Interviewer: The target is pyruvate synthase subunit PorC from Methanosarcina barkeri: MKEIRIHGRGGQGSVTAAEMLSVAAFEDGKFSQAFPAFGVERRGAPVQAFTRINNNPIRLRSQVYTPDYVIVQDATLLETVDVASGVKDDGIIIVNTTENPESLKLNTKARVMTVDATKVAMDIIGVPIVNTVLLGAFAGATGEINVESIQHAIRARFSGKVGEKNANAIQKAYKLIRGEEA

The starting nanobody, numbered sequentially like the target, is: QVQLVESGGGVVQPGRSLRLSCAASGFTGTPLLMGWYRQAPGKQRELVASIHVLTGDTNYADSVKGRFTISRDNSKNTMYLQMNSLKPEDTAVYYCATLVRDDVRAGQDLHWGQGTQVTVSS

Folding the sequences together gives this model.
């Protein structure tokens, strides 16, 4: 069982990102769930979403308290939210930031990785919509889901040039977090 | 409650065909993806084929590509797997599955049937 927690702000598509991981996991032949944290979502307020991925059926219906992986869509959250809360020692935290992982000073044994997903989104998509881009970084950092399955899910959801731009941005973030691109 | 019922399994000789059916009912939300998984004894469950409900896009495991075809009958809430040129390696329990956006709890969850046995032997 692998559990993912996604931290974002209202309007940044955290639930959509969790749902797209679930679609991609299904296409990889895995069992999956995706769901929001309970609470009132307001634009700009901190929000959470979750994905579970397993090789066998998932019977759990509880919230995610001890994630294997954390995705942080907005680095300003680090000032007010303990994004490392409950993360497993062998886990991975991926932060959308221009900062180096060391400068974030997160209190965790989990591996902290960073990617400037905002720049990737601006350069390739033309808007600062990072939720899809960070899924490419997730695939690259964790290997839990094939990046091609994420791209396929994106193209099925967004037709034409929008789908292709998002798929290209996903591939770029995948390569960046792996150190395979300049 | 989502309920999935598989049928059409059986014992066949190599090179023959079978057609599996999956009748789906009890949706409390929107089905997004439907598919067939299989599990051979002592092996992990693997995806065989999937179809996107809205777009009709299909995906196949390399081991069945060109031999198996997934399809839906939109009017009957039924999914099919046409299995041609069956091999002993295709022997497994076959499960239909659907990924559903759950209107009650918000979010997505994968639902499974009980499975149907396919045995390919001479």
């Amino acid at each position: 069982m692998k559990e993912i927690r996604i931290h974002g702000r209202g309007g940044q598509g955290s639930v959509t990102a969790a749902e797209m991981l679930s679609v991609a996991a299904f296409e990889d032949g895995k069992f999956s769930q995706a769901f929001p944290a309970f609470g009132v979502e307001r634009r700009g307020a901190p929000v959470q979403a979750f994905t579970r991925i397993n090789n066998n059926p998932i019977r759990l219906r509880s919230q995610v308290y001890t994630p294997d992986y954390v995705i942080v869509q907005d680095a300003t959250l680090l000032e007010t939210v303990d994004v490392a809360s409950g993360v497993k020692d062998d886990g991975i935290i991926i932060v959308n930031t221009t900062e180096n992982p060391e400068s974030l000073k997160l209190n965790t044994k989990a591996r902290v990785m960073t990617v400037d997903a905002t720049k990737v989104a601006m350069d390739i998509i033309g808007v600062p919509i990072v939720n899809t881009v960070l899924l490419g970084a997730f695939a690259g950092a964790t290997g839990e889901i094939n990046v091609e399955s994420i791209q396929h899910a994106i193209r099925a959801r967004f037709s034409g040039k929008v789908g292709e731009k998002n798929a290209n941005a996903i591939q770029k973030a995948y390569k960046l977090i792996r150190g395979e691109e300049a | 409650q989502v309920q999935l019922v598989e049928s059409g399994g059986g014992v066949v000789q190599p090179g023959r065909s079978l057609r599996l059916s999956c009748a789906a009912s009890g949706f409390t939300g929107t089905p997004l993806l439907m598919g067939w998984y299989r599990q051979a004894p002592g092996k992990q469950r693997e995806l065989v084929a999937s179809i996107h409900v809205l777009t009709g896009d299909t995906n196949y495991a390399d081991s069945v590509k060109g031999r198996f075809t997934i399809s839906r009958d939109n009017s009957k809430n039924t999914m099919y797997l046409q299995m041609n040129s069956l091999k002993p390696e295709d022997t497994a329990v076959y499960y239909c599955a659907t990924l559903v956006r759950d209107d009650v709890r918000a979010g997505q969850d994968l639902h499974w049937g009980q499975g149907t046995q396919v045995t390919v032997s001479s």

Designer: Every structure and effect described here rests on a computed prediction of the interface, not on a measurement.

Interviewer: The first step is Arg101Asn, in the binder's CDR3, where the arginine forms a salt bridge with target Glu19. What happens?

Designer: The calculation strongly disfavors it, and the starting design remains the baseline. No reliable pose emerges. Asparagine is short and neutral, so it probably cannot replace the charge pairing with Glu19.

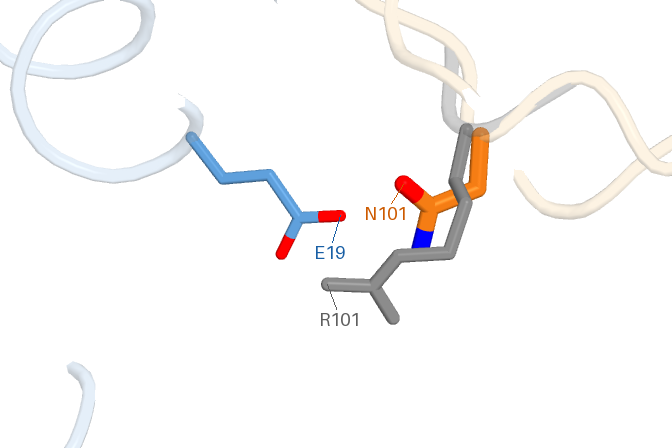
Arg101Asn beside target Glu19, with the old side chain in gray, the new one in orange and the target in blue. The close-ups each come from a single predicted structure, whose polar contacts are dashed; a bond that most other predictions lack is treated as absent in the text.

Interviewer: Next come Asp57Ser, Leu99Asn and Gly107Tyr together. Asp57 in CDR2 grazes target His152. In CDR3, Leu99 rests on target Val23, and Gly107 skims target Glu19, Ala34, Phe35 and Pro36.

Designer: The combination is disfavored, and the binder cannot be placed with confidence. Putting a polar amide against a valine may be costly, but this step cannot separate the three edits.

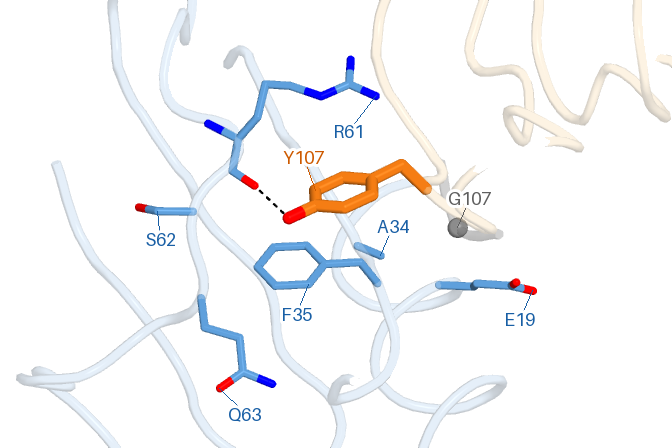
Gly107Tyr with target Glu19, Ala34, Phe35 and Arg61.

Interviewer: What about His52Ser? This CDR2 histidine lies against Ala156, in a target helix.

Designer: It is heavily disfavored, with no trustworthy pose. Serine is probably too small to fill the space between CDR2 and that helix.

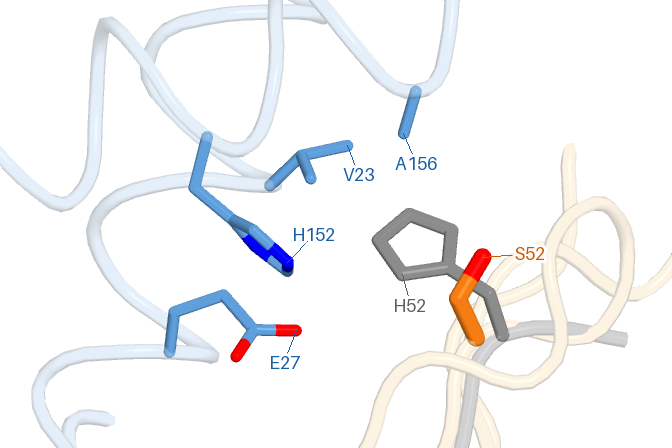
His52Ser among target Val23, Glu27, His152 and Ala156.

Interviewer: Now Thr55Ile, Asp57Gln and Asp109Gln. In CDR2, Thr55 just reaches target Ala156, as Asp57 does target His152. Asp109 in CDR3 has a salt bridge to target Arg61.

Designer: This set is probably disfavored, so the baseline stays. Ile55 settles against Ala156, Gln57 remains marginal, and Gln109 hydrogen-bonds to target Gln33 and Arg61. The salt bridge goes, as does a backbone hydrogen bond between binder Leu110 and target Ser32. The losses may outweigh the gains, though no single edit can be blamed.

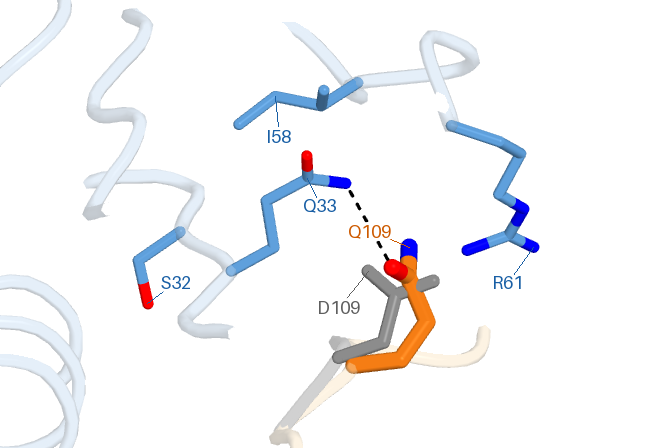
Asp109Gln with target Ser32, Gln33, Ile58 and Arg61.

Interviewer: His52Tyr changes the histidine next to target Ala156 again. How does it fare?

Designer: The calculation is about indifferent, and histidine stays. Tyrosine contacts target Val23, His152 and Ala156 and hydrogen-bonds to target Glu27. Losses elsewhere, including the backbone bond from binder Leu110 to target Ser32, may cancel the benefit.

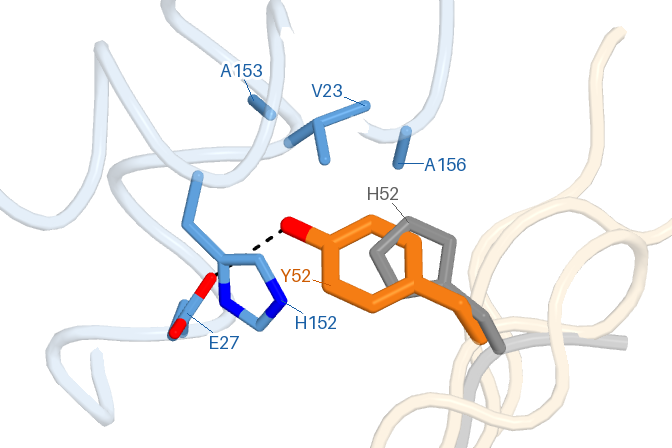
His52Tyr with target Val23, Glu27, His152, Ala153 and Ala156.

Interviewer: And Arg101Tyr, which puts an aromatic ring in place of the arginine paired with target Glu19?

Designer: That is disfavored by a wide margin and yields no dependable pose. Since both asparagine and tyrosine fare badly, the position seems to need positive charge more than bulk.

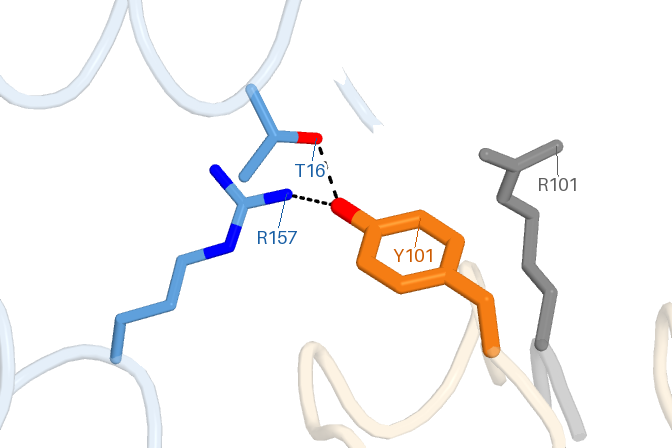
Arg101Tyr, with the old binder laid onto the new pose, near target Thr16 and Arg157.

Interviewer: Gly107Tyr now comes alone. The glycine only brushes target Glu19 and the stretch from Ala34 to Pro36.

Designer: It is neither favored nor disfavored, and is not kept. The tyrosine hydrogen-bonds to target Gln33 and leans on target Phe35 and Arg61, while binder Tyr37 loses its packing against target Phe26 and Gly29. That looks like an even trade, and suggests that the earlier setback involved Asp57Ser or Leu99Asn.

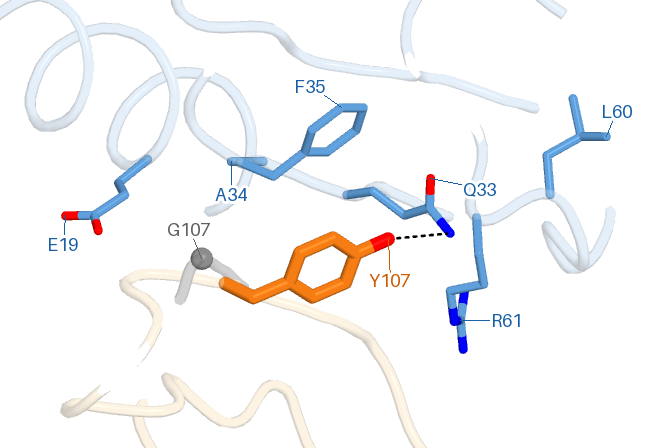
Gly107Tyr with target Glu19, Gln33, Phe35 and Arg61.

Interviewer: What does Thr55Ile do by itself, starting from that faint contact with target Ala156?

Designer: The calculation disfavors it and gives no convincing pose. A larger, wholly nonpolar side chain may suit this edge of the interface poorly, but there are no contacts to confirm that.

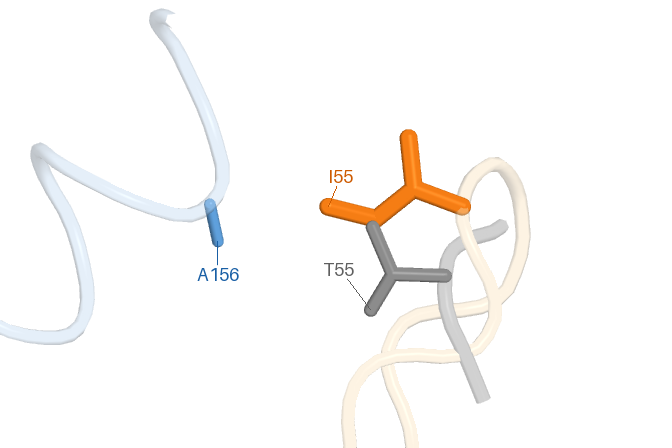
Thr55Ile beside target Ala156.

Interviewer: The next step joins His52Leu, Gln108Pro and Asp109Gln. His52 meets target Ala156, and Asp109 pairs with target Arg61. Gln108 in CDR3 touches target Glu19, hydrogen-bonds to target Ser22 and shares a backbone hydrogen bond with target Ala34.

Designer: Together they are strongly disfavored, leaving the binder's placement uncertain. Proline has no backbone amide hydrogen and could disrupt pairing with the target strand, although its effect is not isolated here.

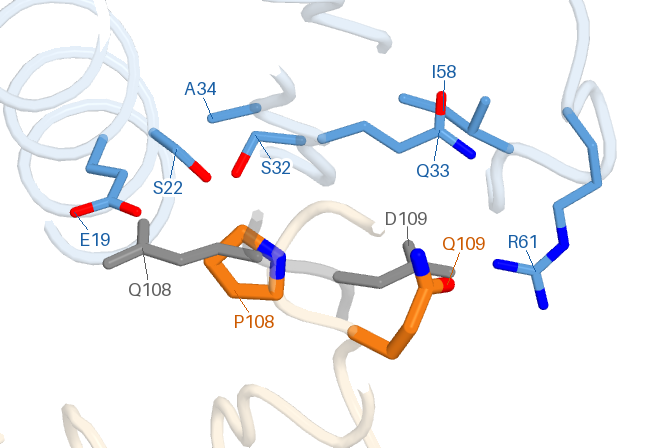
Gln108Pro and Asp109Gln with target Glu19, Ser22, Ala34 and Arg61.

Interviewer: Arg105Glu reverses a charge in CDR3, where the arginine sits near another positive residue, target Arg61.

Designer: The reversal is disfavored. Glu105 makes no bridge to Arg61 and merely grazes target Pro36, while binder Arg101 loses its salt bridge to target Glu19. That loss probably costs more than removing the repulsion gains.

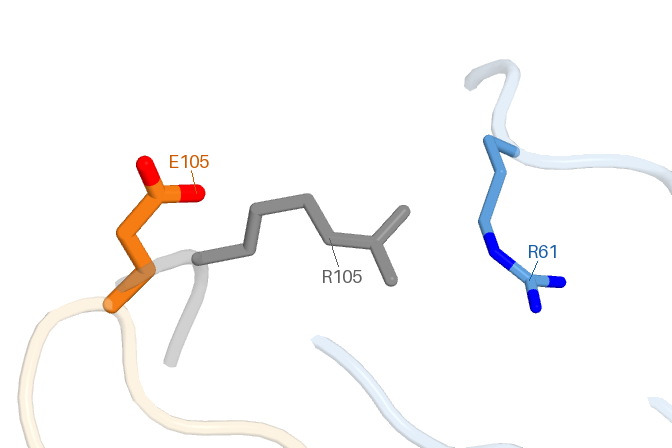
Arg105Glu with target Arg61.

Interviewer: How about His52Met, Leu99Asn and Asp109Leu? The old residues contact target Ala156, Val23 and Arg61, respectively.

Designer: The calculation sharply disfavors the trio, and no credible pose results. Giving up a hydrophobic contact and a salt bridge at once is a plausible cause, but each edit's share is unknown.

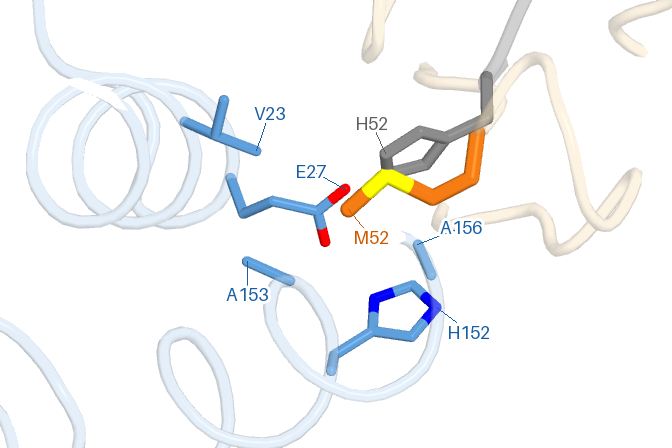
His52Met with target Val23, Glu27, His152, Ala153 and Ala156.

Interviewer: Leu33Ile is in CDR1, where the leucine sits against Val23 and Phe26 of a target helix.

Designer: This edit is favored and enters the baseline. Isoleucine keeps both contacts and adds target Glu27. Binder Leu32 now reaches target Glu19 and Val23, and binder Leu99 reaches target Ser22. Branching closer to the backbone may seat these loops more snugly on the helix.

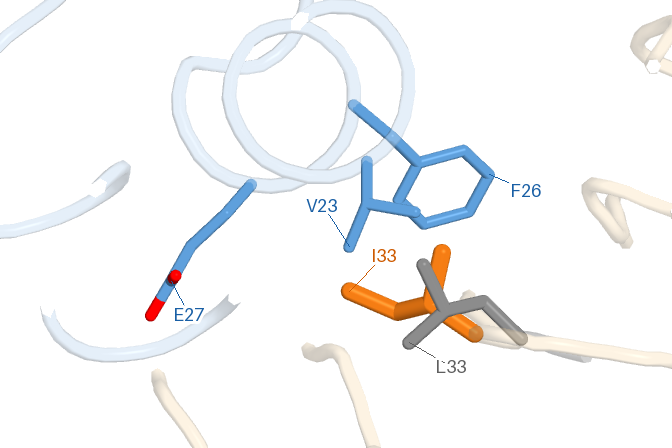
Leu33Ile with target Val23, Phe26 and Glu27.

Interviewer: Next door is Leu32His, replacing the leucine that now touches target Glu19 and Val23.

Designer: It comes out about level with the baseline, so leucine stays. Histidine holds only Val23, while binder Asp102 gains a salt bridge to target Arg61. The changes may simply balance.

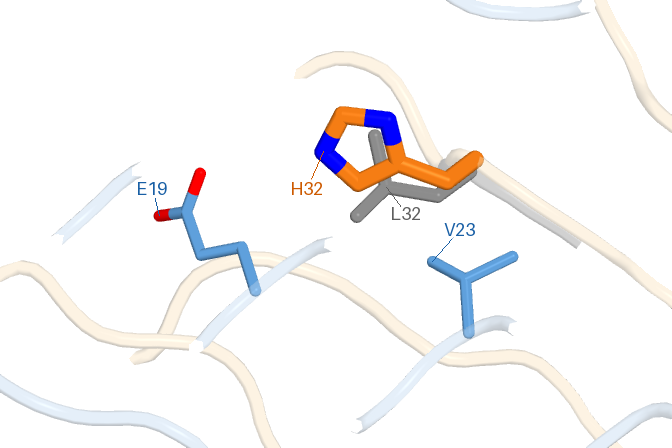
Leu32His beside target Glu19 and Val23.

Interviewer: What follows from Ser50Trp in CDR2? The serine hardly reaches target Phe26 and Glu27.

Designer: It is strongly disfavored. Tryptophan presses on target Phe26, Glu27 and His152, but binder Leu32 comes away from target Glu19 and Val23, and binder Tyr37 loses its packing with Phe26. The large ring may wedge the binder out of position.

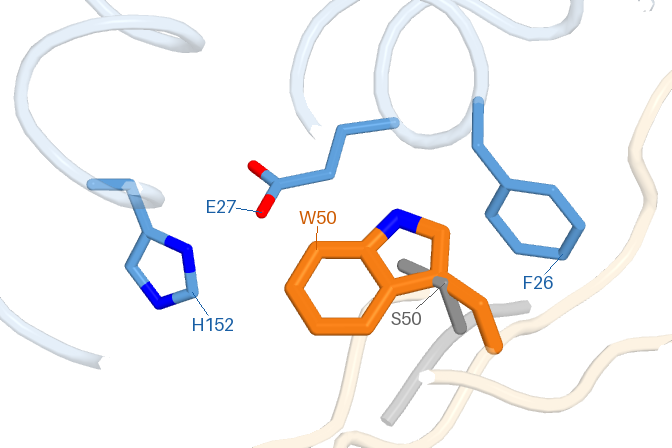
Ser50Trp with target Phe26, Glu27 and His152.

Interviewer: Then Leu54Ala, Thr55Asp and Leu110Met. In the baseline's CDR2, Leu54 skims target Ala156 and Thr55 rests on it. Leu110 in CDR3 lies against target Phe26 and Phe31.

Designer: The calculation strongly favors this set, and all three join Ile33 in the baseline. Each new residue keeps its predecessor's partners, and binder His52 gains target Ala153. Flexible methionine may fit the aromatic rings better, or a less greasy CDR2 may suit the interface edge. The contacts do not explain so large a gain, and no edit can take sole credit.

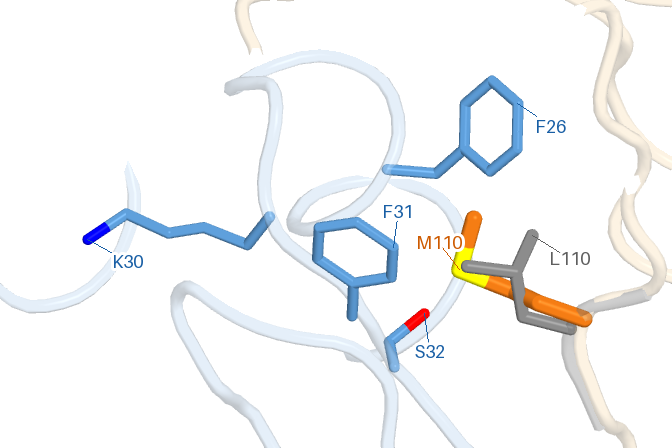
Leu110Met with target Phe26, Lys30, Phe31 and Ser32.

Interviewer: And Gln108Val? At this point the glutamine touches and hydrogen-bonds to target Glu19, and its backbone pairs with target Ala34.

Designer: Valine is favored and is carried forward. It preserves the backbone bond and nestles against target Glu19, Gln33 and Ala34, while binder Arg101 adds packing against Glu19. Valine's preference for an extended backbone probably suits pairing with the target strand.

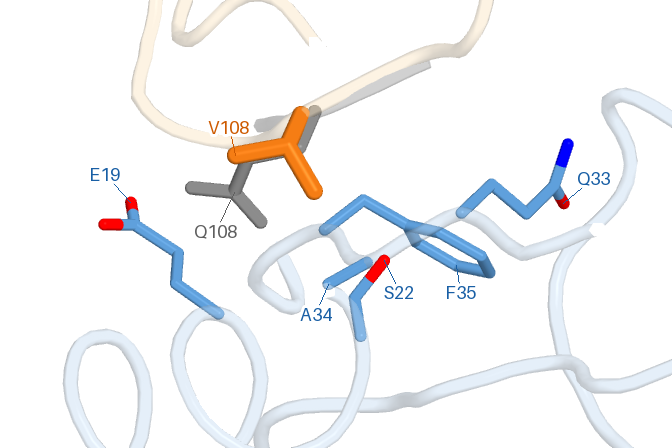
Gln108Val with target Glu19, Ser22, Gln33, Ala34 and Phe35.

Interviewer: Ala97Glu lies at the base of CDR3, where the alanine contacts target Phe26.

Designer: The calculation disfavors it heavily. Glutamate still touches Phe26, but binder His52 loses target His152 and Ala153, and binder Leu47 loses target Gly29. Crowding a charged group against the nonpolar ring is probably costly and may shift the binder.

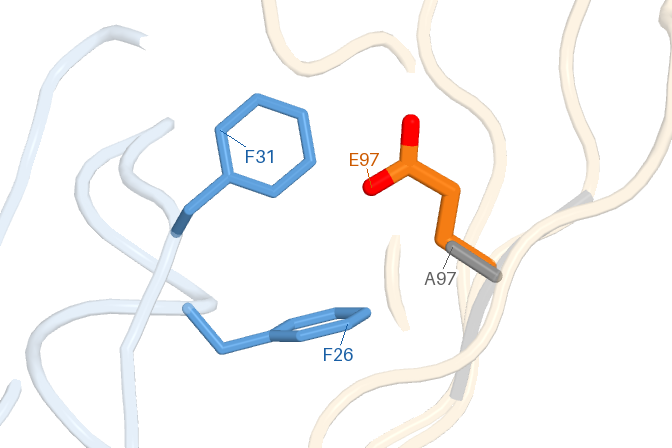
Ala97Glu with target Phe26 and Phe31.

Interviewer: What about His52Leu alone? The histidine now hydrogen-bonds to target Glu27 and contacts target His152, Ala153 and Ala156.

Designer: The calculation has no clear preference, so histidine remains. Leucine keeps His152 and Ala156 without the hydrogen bond. Taken with tyrosine and serine, this suggests that sufficient bulk matters more here than polarity.

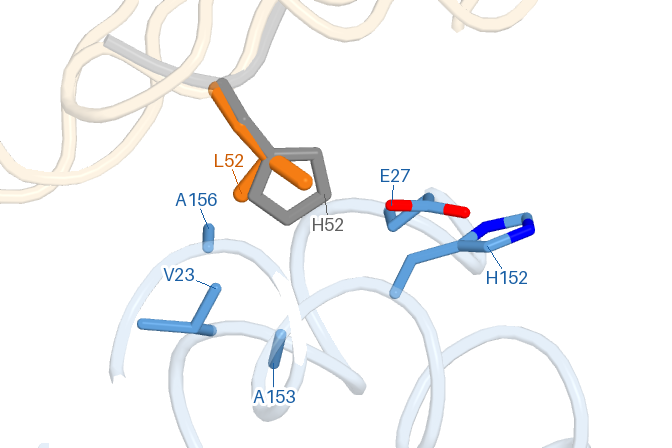
His52Leu with target Val23, Glu27, His152, Ala153 and Ala156.

Interviewer: Thr98Phe changes a CDR3 residue that makes only glancing contact with target Phe26.

Designer: It is neither favored nor disfavored, and threonine stays. Phenylalanine scarcely reaches Phe26 either, probably because this side chain points away from the target.

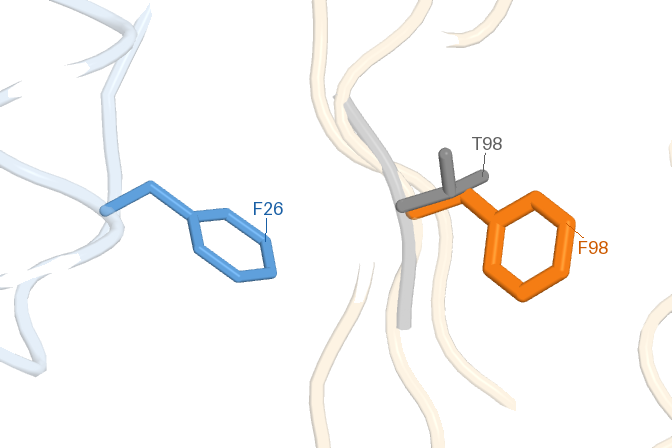
Thr98Phe near target Phe26.

Interviewer: Which design ranks highest overall?

Designer: The one carrying Leu33Ile, Leu54Ala, Thr55Asp, Gln108Val and Leu110Met. It is strongly favored over the start, and its interface is predicted with confidence. Its sequence is: QVQLVESGGGVVQPGRSLRLSCAASGFTGTPLIMGWYRQAPGKQRELVASIHVADGDTNYADSVKGRFTISRDNSKNTMYLQMNSLKPEDTAVYYCATLVRDDVRAGVDMHWGQGTQVTVSS

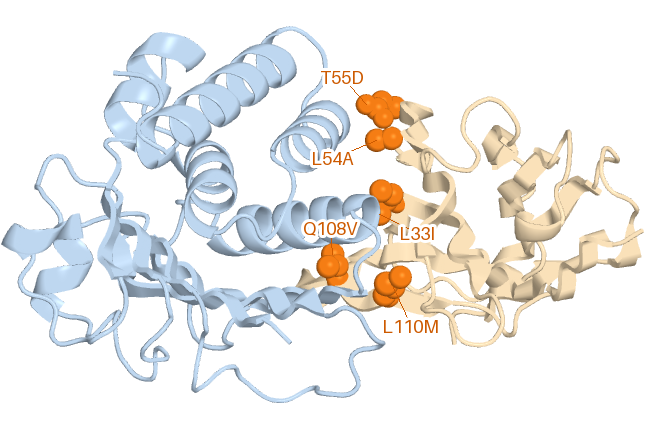
The whole final complex, with the target in pale blue, the binder in pale orange and the side chains that differ from the start as orange spheres.

Interviewer: So what does this target want from a binder?

Designer: The predictions favor close, largely nonpolar cover for target Val23, Phe26 and Phe31. Binder Leu32, Ile33, Ala97, Leu99 and Met110 supply it, supported by framework Tyr37, Arg45, Leu47 and Trp112 in and around that patch. They also favor valine at binder position 108, with its backbone paired to target Ala34, and a sizable side chain at binder position 52, such as histidine, tyrosine or leucine, against target His152 and Ala156.

Among the charges, the clearest preference is for binder Arg101 opposite target Glu19. The top design also pairs binder Asp109 with target Arg61, though that position never changes alone. Likewise, binder Ala54, Asp55 and Met110 are supported only as a group.

On the binder, the predictions argue against asparagine or tyrosine at 101, serine at 52, tryptophan at 50, isoleucine at 55, and glutamate at 97 or 105. Larger side chains that gain local contacts while displacing others bring no predicted advantage.